Interviewer: Our target is a retron-type reverse transcriptase from Eubacteriales, possibly just one domain of it. Enzymes of this family copy RNA into DNA. The binder is a 79-residue minibinder.
Target sequence: MVKAKTSGKKYRMKIKELKKWLKGRLMKPIRETMEILNRKLSGHYRYYGVTYNIPMLIKYHYHATKLLYGMMNRRSQKRSYNWEGFREMLKYYPLAYPKRYVNLYE
Starting binder sequence: QSELEKAKNELKNILKERGVESDAIVDYVVKEQYKDVKSGMSDNDITNMYEYELEILLGSKPPKLFSVLMKLVKIFRKQ

Co-folded model of the target and the binder:
């Protein structure tokens, strides 16, 4: 009981920290931001991959994607950065995904 | 059977056709989509983001995925 509550609060704290960090990257080169972000994501998946179920890791990836999309929209000079443009950026700088823990095909 | 349960089953069937049989993933998508609707995200942003997430998981984009995800978003928007 207590352990589960602590894990949930730690998850929410990690999301808040990621959001704050991304705000600080607003004016930084996107290549560098994505390199650091992917190290943070990979570290999170590795650390929590033994204690979290698979949906929790996918949930973290989704929240990171959402936060990044919001940051990229704030960064856009034309304020017209859309989903299609975001998808194109991700082709060059893919987000780290917890695939080692999420392989459901066999 | 409710409108919501029908849409959840449609999503489950799409995933199952692609080799992903997981009630936990379906439940996660539904729960998080509801939260995103209540947070004020647009229907298109919610639907596009979940389509992208599931496209990565599935390795491809099923033809009906967008419409089923949008149906879920619309159901939650009506609440």
């Amino acid at each position: 009981m207590v352990k589960a509550k602590t894990s949930g609060k730690k998850y929410r704290m990690k999301i808040k920290e990621l959001k704050k960090w991304l705000k600080g990257r607003l004016m930084k080169p996107i290549r560098e931001t994505m390199e650091i972000l992917n190290r943070k994501l990979s570290g999170h998946y590795r650390y929590y991959g033994v204690t979290y179920n698979i949906p929790m890791l996918i949930k973290y990836h989704y929240h990171a994607t959402k936060l990044l999309y919001g940051m990229m929209n704030r960064r856009s000079q034309k304020r017209s950065y859309n989903w299609e443009g975001f998808r194109e950026m991700l082709k060059y700088y893919p987000l780290a995904y917890p695939k080692r823990y999420v392989n459901l095909y066999e | 059977q409710s409108e919501l349960e029908k849409a959840k089953n449609e999503l489950k069937n799409i995933l199952k056709e692609r080799g992903v049989e997981s009630d936990a993933i379906v439940d996660y998508v539904v729960k998080e989509q509801y939260k995103d609707v209540k947070s004020g995200m647009s229907d298109n942003d919610i639907t596009n983001m979940y389509e992208y997430e599931l496209e990565i998981l599935l390795g491809s984009k099923p033809p009906k995925l967008f419409s089923v995800l949008m149906k879920l978003v619309k159901i939650f928007r009506k609440q």
Where on the target does the binder sit?

Designer: Mostly on helical residues of the target: Pro55, Ile58, Lys59, His61, Tyr62, His63, Thr65, Lys66, Tyr69, Trp83, Arg87 and Leu90. Tyr97, Val102 and Tyr105 add loop surface. It is a mix of greasy, aromatic and positively charged groups, and the binder meets it mainly with its helices 2 and 3. Every structure and outcome we discuss is computed by a structure prediction model; no assay has measured any of this binding.

Interviewer: Take M41K/E53A first. Does this mutant bind less well than the working design, which for now is the starting one?

Designer: Yes, it is predicted to bind less well, so the start stays. Loop residue Met41 packs against the target's Lys66, while Glu53 on helix 3 hydrogen-bonds to His61 and Thr65 and covers Tyr62. The mutant has no reliably modelled pose, so its new contacts can't be read. Alanine cannot make Glu53's side-chain hydrogen bonds, which probably hurts, but the two mutations aren't separated.

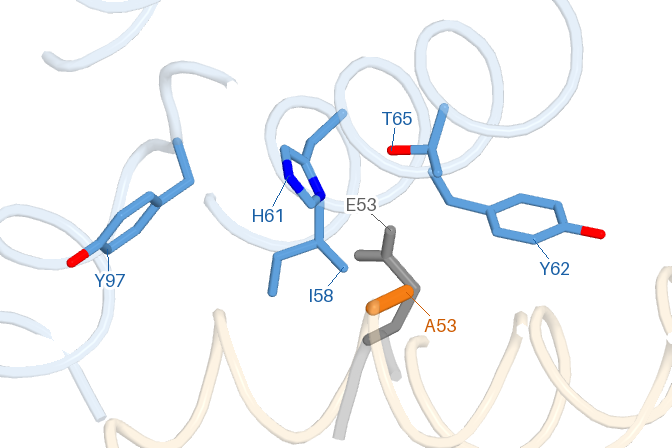
Close-up of E53A, with the old side chain in gray, the new one in orange and target residues Ile58, His61, Tyr62, Thr65 and Tyr97 in blue. Only one of the repeated predictions is pictured each time, with dashes for its possible hydrogen bonds; the text follows the consensus of the predictions, so the two can differ.

Interviewer: Next, E55Y/G59F, on helix 3 and the loop after it. Enhancing, neutral or detrimental?

Designer: Detrimental to affinity, by the prediction, and not kept. Glu55 forms a salt bridge with the target's Arg87; Gly59 has no lasting contact. Again the mutant's placement is too uncertain to interpret. Tyrosine carries no charge to pair with Arg87, a likely part of the loss, though Phe59 may contribute.

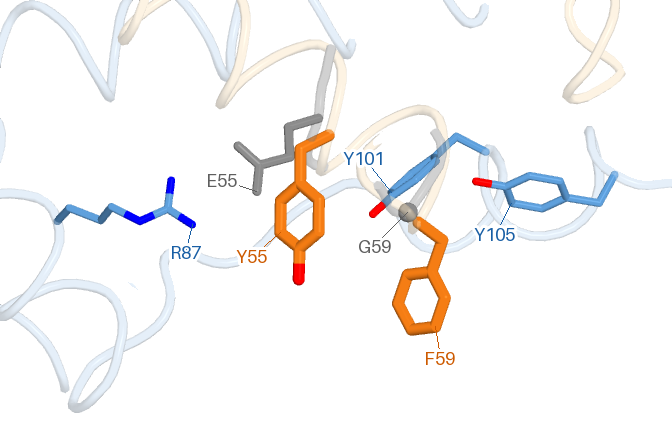
Close-up of E55Y and G59F near target residues Arg87, Tyr101 and Tyr105.

Interviewer: V20A/D36T changes a loop and helix 2. Is it preferred over the working design?

Designer: No, the working design is predicted to bind better. Val20 only grazes the target's Leu104, but Asp36 hydrogen-bonds to Tyr62 and forms a salt bridge with Lys66. No trustworthy pose emerges for the mutant. Threonine lacks the negative charge that Lys66 attracts, so that is my inferred reason, with V20A's share unknown.

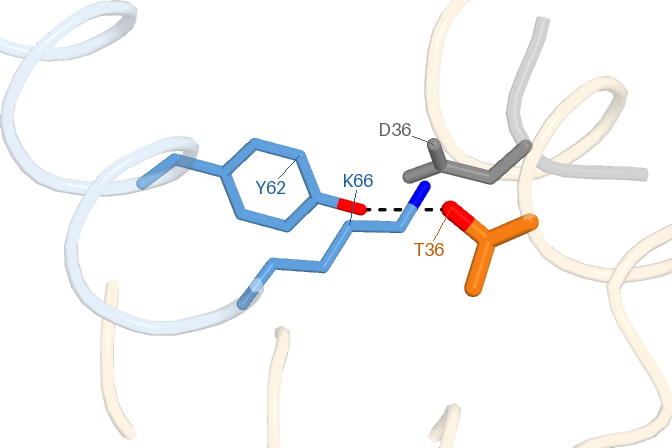
Close-up of D36T near target residues Tyr62 and Lys66.

Interviewer: How would you characterise R18F/E32N, on helices 1 and 2?

Designer: Unchanged binding, as modelled, so the working design stays put. Residue 18 has no steady target contact as either arginine or phenylalanine. Glu32 starts with a salt bridge to Lys59 and a hydrogen bond to His63; Asn32 merely packs against Lys59. The binder's Lys61 also ends up near Arg87, an unhelpful pairing of like charges. On contacts alone I would expect a loss, so they don't explain the tie.

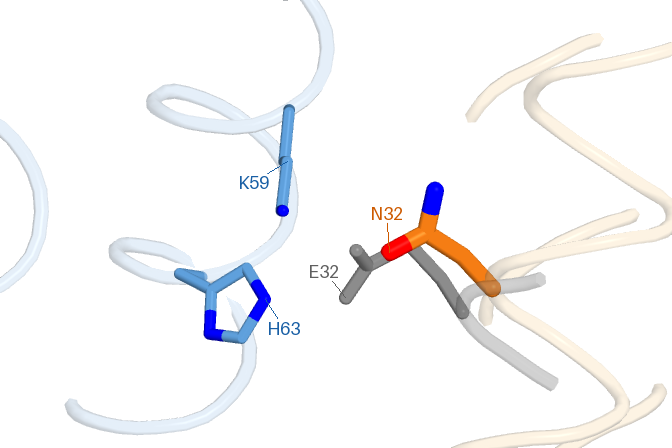
Close-up of E32N near target residues Lys59 and His63.

Interviewer: A24Y/D36W puts two aromatics on helix 2. Does it bind less well?

Designer: Yes, much less well, according to the prediction, and it is dropped. Ala24 lightly touches Pro55, and Asp36 holds Tyr62 and Lys66 as before. The mutant's pose can't be relied on. Tryptophan is bulky and uncharged, so it can't replace the salt bridge to Lys66; Tyr24 may add its own trouble.

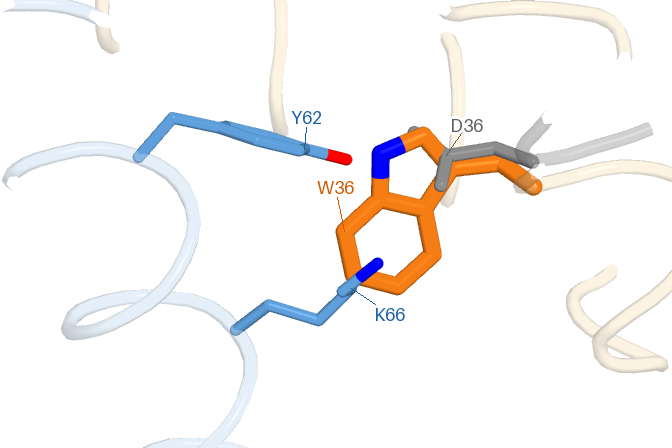
Close-up of D36W, laid onto the earlier design's pose, near target residues Tyr62 and Lys66.

Interviewer: M49P is a single mutation in helix 3. What is its effect on affinity?

Designer: Strongly detrimental, in the model's view, so Met49 remains. Its side chain packs across Tyr62, Thr65, Lys66, Tyr69 and Trp83, in the middle of the interface. With proline, no dependable pose is left. Proline fits poorly within a helix, which may unsettle this version of the interface.

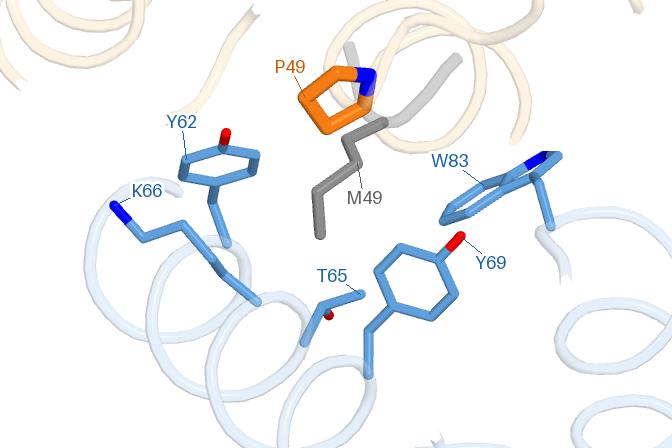
Close-up of M49P, laid onto the earlier design's pose, near target residues Tyr62, Thr65, Lys66, Tyr69 and Trp83.

Interviewer: Is G19P/E53K preferred to the working design?

Designer: No, the working design is predicted to be far better. Gly19, in a loop, just brushes Leu104; Glu53 has the hydrogen bonds to His61 and Thr65. The mutant's pose is unreliable. Lysine puts a positive charge on a surface already rich in them, a plausible cause, but G19P isn't tested separately.

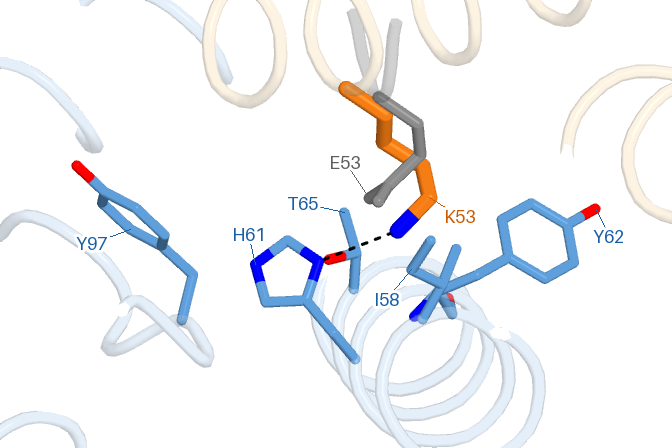
Close-up of E53K near target residues Ile58, His61, Tyr62, Thr65 and Tyr97.

Interviewer: And N44D/Y50M, both on helix 3?

Designer: Improved binding, the prediction says, so this mutant becomes the working design. Residue 44 has no steady target contact before or after. Tyr50 packs against the target's Tyr62, and so does Met50. Nearby, Glu32 moves its salt bridge from Lys59 to Lys66 and now covers Tyr62. Perhaps flexible, greasy methionine suits Tyr62 better than a second tyrosine, but the pair shares the credit.

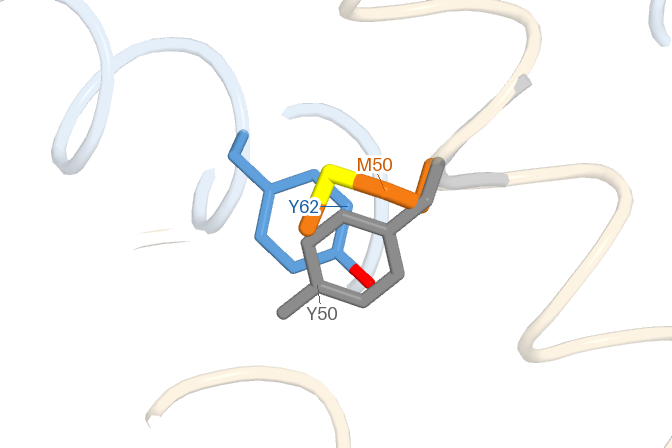
Close-up of Y50M near target residue Tyr62.

Interviewer: On that new background, does N48W/E55Q bind less well?

Designer: Yes, far less well, as predicted, and it goes no further. Asn48 packs against Trp83; Trp48 does too and adds Arg87. Yet Gln55 has no steady contact where Glu55 had its salt bridge, and Tyr52 no longer packs against Arg87. Neutral glutamine can't keep that charge pairing, which likely matters, though the mutations came together.

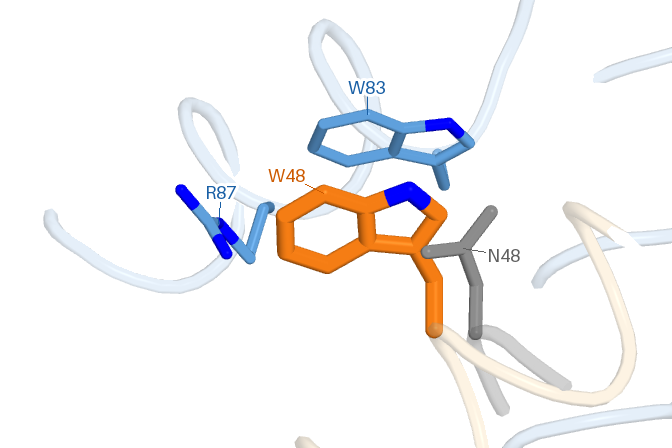
Close-up of N48W near target residues Trp83 and Arg87.

Interviewer: I46R/N48Y revisits position 48. Enhancing, neutral or detrimental?

Designer: Detrimental, on the computed ranking, so Asn48 stays. Tyr48 still packs against Trp83, and residue 46 barely meets Tyr62 either way. What disappears is Tyr52's packing on Thr65. A bulkier residue 48 may disturb its neighbour Tyr52, but I46R could also play a part.

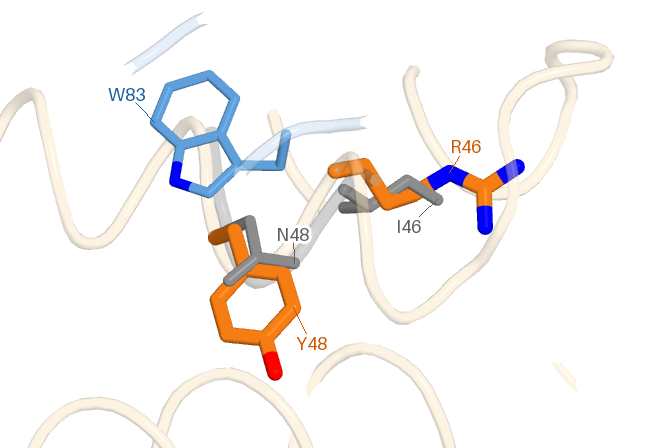
Close-up of N48Y and I46R near target residue Trp83.

Interviewer: Would you prefer Y52F/E55K?

Designer: No, the working design is expected to bind better. Phe52 keeps Tyr52's packing on Thr65, Trp83 and Leu90 but loses Arg87. Lys55 has no steady contact in place of the salt bridge. Lysine and Arg87 are both positive and should repel, a likely contributor that this pair can't isolate.

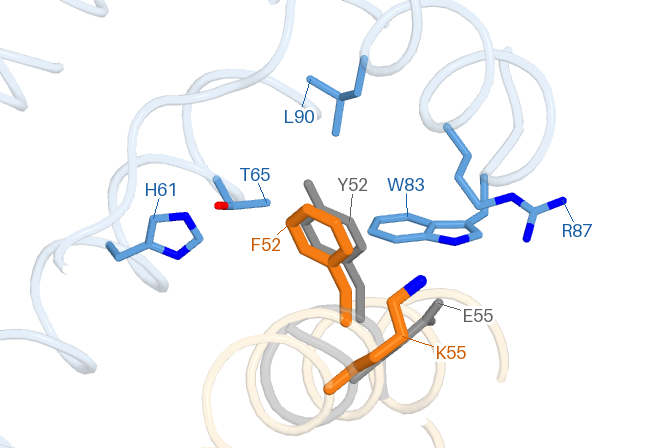
Close-up of Y52F and E55K near target residues His61, Thr65, Trp83, Arg87 and Leu90.

Interviewer: Y28V stands alone, on helix 2. How does it come out?

Designer: Improved binding, by the prediction, and it is carried forward. Tyr28 packs against Lys59; Val28 reaches both Pro55 and Lys59. Around it, Ala24 gains Pro55, Ile25 gains Ile58, and Glu32 packs on Lys59 while giving up its salt bridge with Lys66. A smaller, greasy side chain probably suits the nonpolar surface here.

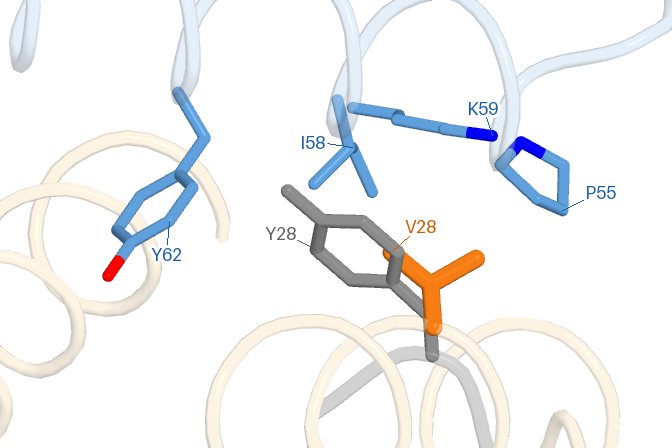
Close-up of Y28V near target residues Pro55, Ile58, Lys59 and Tyr62.

Interviewer: V28M/I56L changes that position again, plus one on helix 3. Does it bind less well?

Designer: No, it is predicted to bind better, and it becomes the working design. Met28 trades Pro55 for Ile58 and keeps Lys59. Leu56 packs against Tyr97 just as Ile56 did. Two contacts go: Ile25 with Ile58, and Leu57 with Tyr101. Methionine's longer nonpolar chain may help at Ile58, but I56L shares any credit.

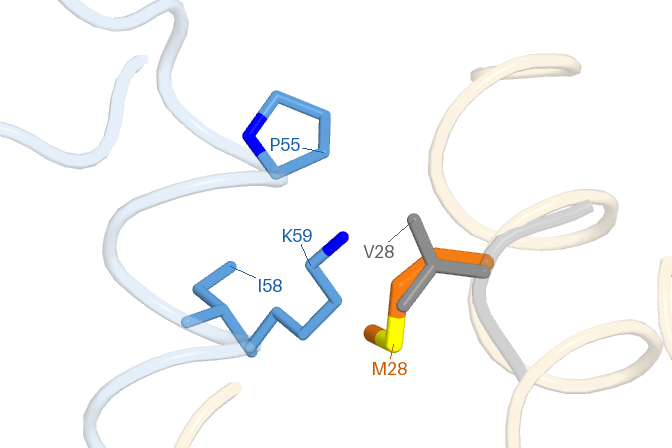
Close-up of V28M near target residues Pro55, Ile58 and Lys59.

Interviewer: What does I25S/E32K do to affinity, with both mutations on helix 2?

Designer: It is detrimental, as modelled, and set aside. Ser25 loses Ile25's packing on Pro55. Lys32 still lies against Lys59 and Tyr62 but loses His63 and its hydrogen bond, and Met28 lets go of Ile58 and Lys59. Lysine against Lys59 sets like charges together, a probable cost, though I25S is mixed in.

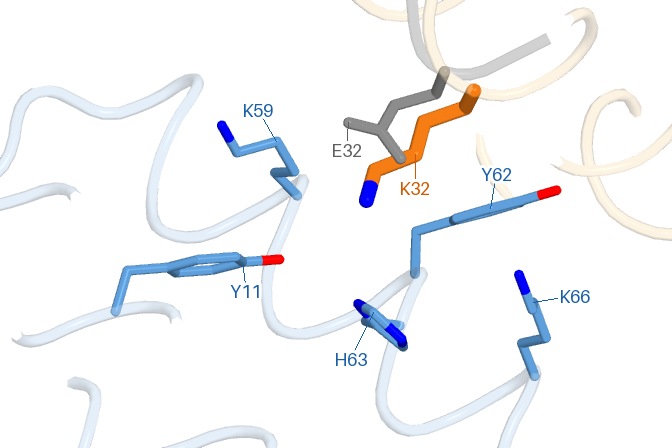
Close-up of E32K near target residues Tyr11, Lys59, Tyr62, His63 and Lys66.

Interviewer: M49P returns, now on the current working design. Is it preferred?

Designer: Neither is predicted to bind better, so Met49 stays. Pro49 keeps Tyr62, Lys66 and Trp83 but loses Thr65 and Tyr69. Asp36 and Met41 stop packing on Lys66, and Asp45 loses its hydrogen bond to Tyr69. In return, Glu53's side chain hydrogen-bonds to the backbone of Tyr62. Those contacts don't fully account for a tie; perhaps the improved surroundings tolerate proline better.

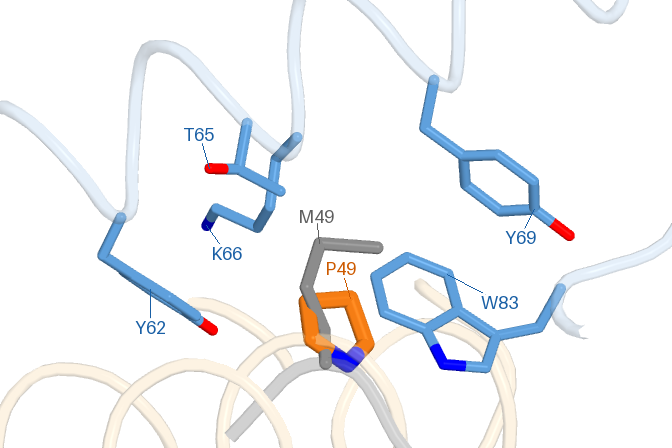
Close-up of M49P in the later design, near target residues Tyr62, Thr65, Lys66, Tyr69 and Trp83.

Interviewer: And Y34K/K74D, on helices 2 and 4?

Designer: Unchanged binding, the model suggests, and it isn't adopted. Neither position has a steady target contact before or after, so a flat result is unsurprising.

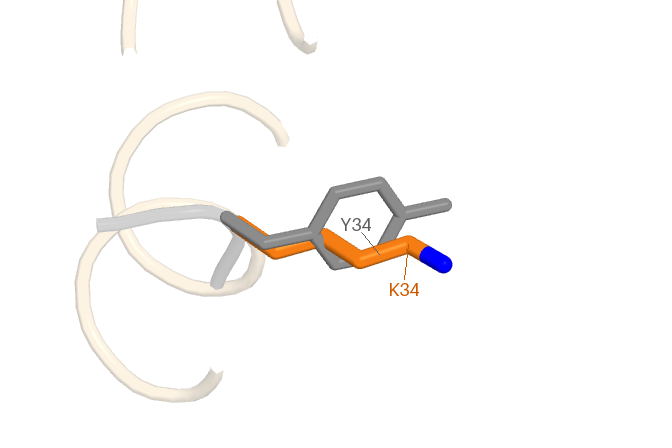
Close-up of Y34K, with no target residue close enough to be drawn.

Interviewer: So which design finishes best?

Designer: The one carrying N44D/Y50M, Y28M (reached through valine) and I56L. It is predicted to bind far better than the start, with a confidently modelled interface.
Final binder sequence: QSELEKAKNELKNILKERGVESDAIVDMVVKEQYKDVKSGMSDDDITNMMEYELELLLGSKPPKLFSVLMKLVKIFRKQ

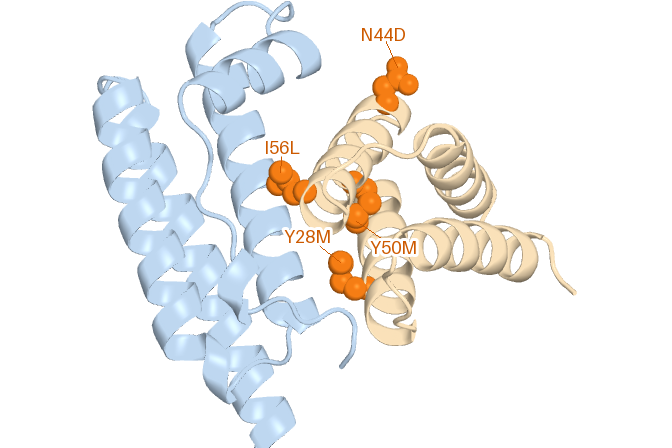
The whole final complex, with the target in pale blue, the binder in pale orange and the side chains that differ from the start as orange spheres.

Interviewer: What does this target want from a binder?

Designer: The predictions favor greasy, non-aromatic side chains at 28 and 50, against Ile58, Lys59 and Tyr62. Valine beats tyrosine at 28 on its own; methionine's gains at both positions came with partners. Ile25 and Leu56 add nonpolar cover.

They also favor negative charge facing the target's positive groups: Asp36 toward Lys66 and Glu55 toward Arg87. Every replacement tried at those two fares worse, though always alongside another mutation. Glu53, near His61 and Tyr62, follows the same pattern. Position 32 is more forgiving: asparagine appears in a tie, lysine in a loss.

Keep Tyr52 and modest Asn48 near Trp83, since larger aromatics at 48 appear only in weaker mutants. Met49 offers broad packing, but proline's cost there depends on the rest of the design. Above all, avoid placing lysine against Lys59 or Arg87, or giving up an acidic partner for bulk.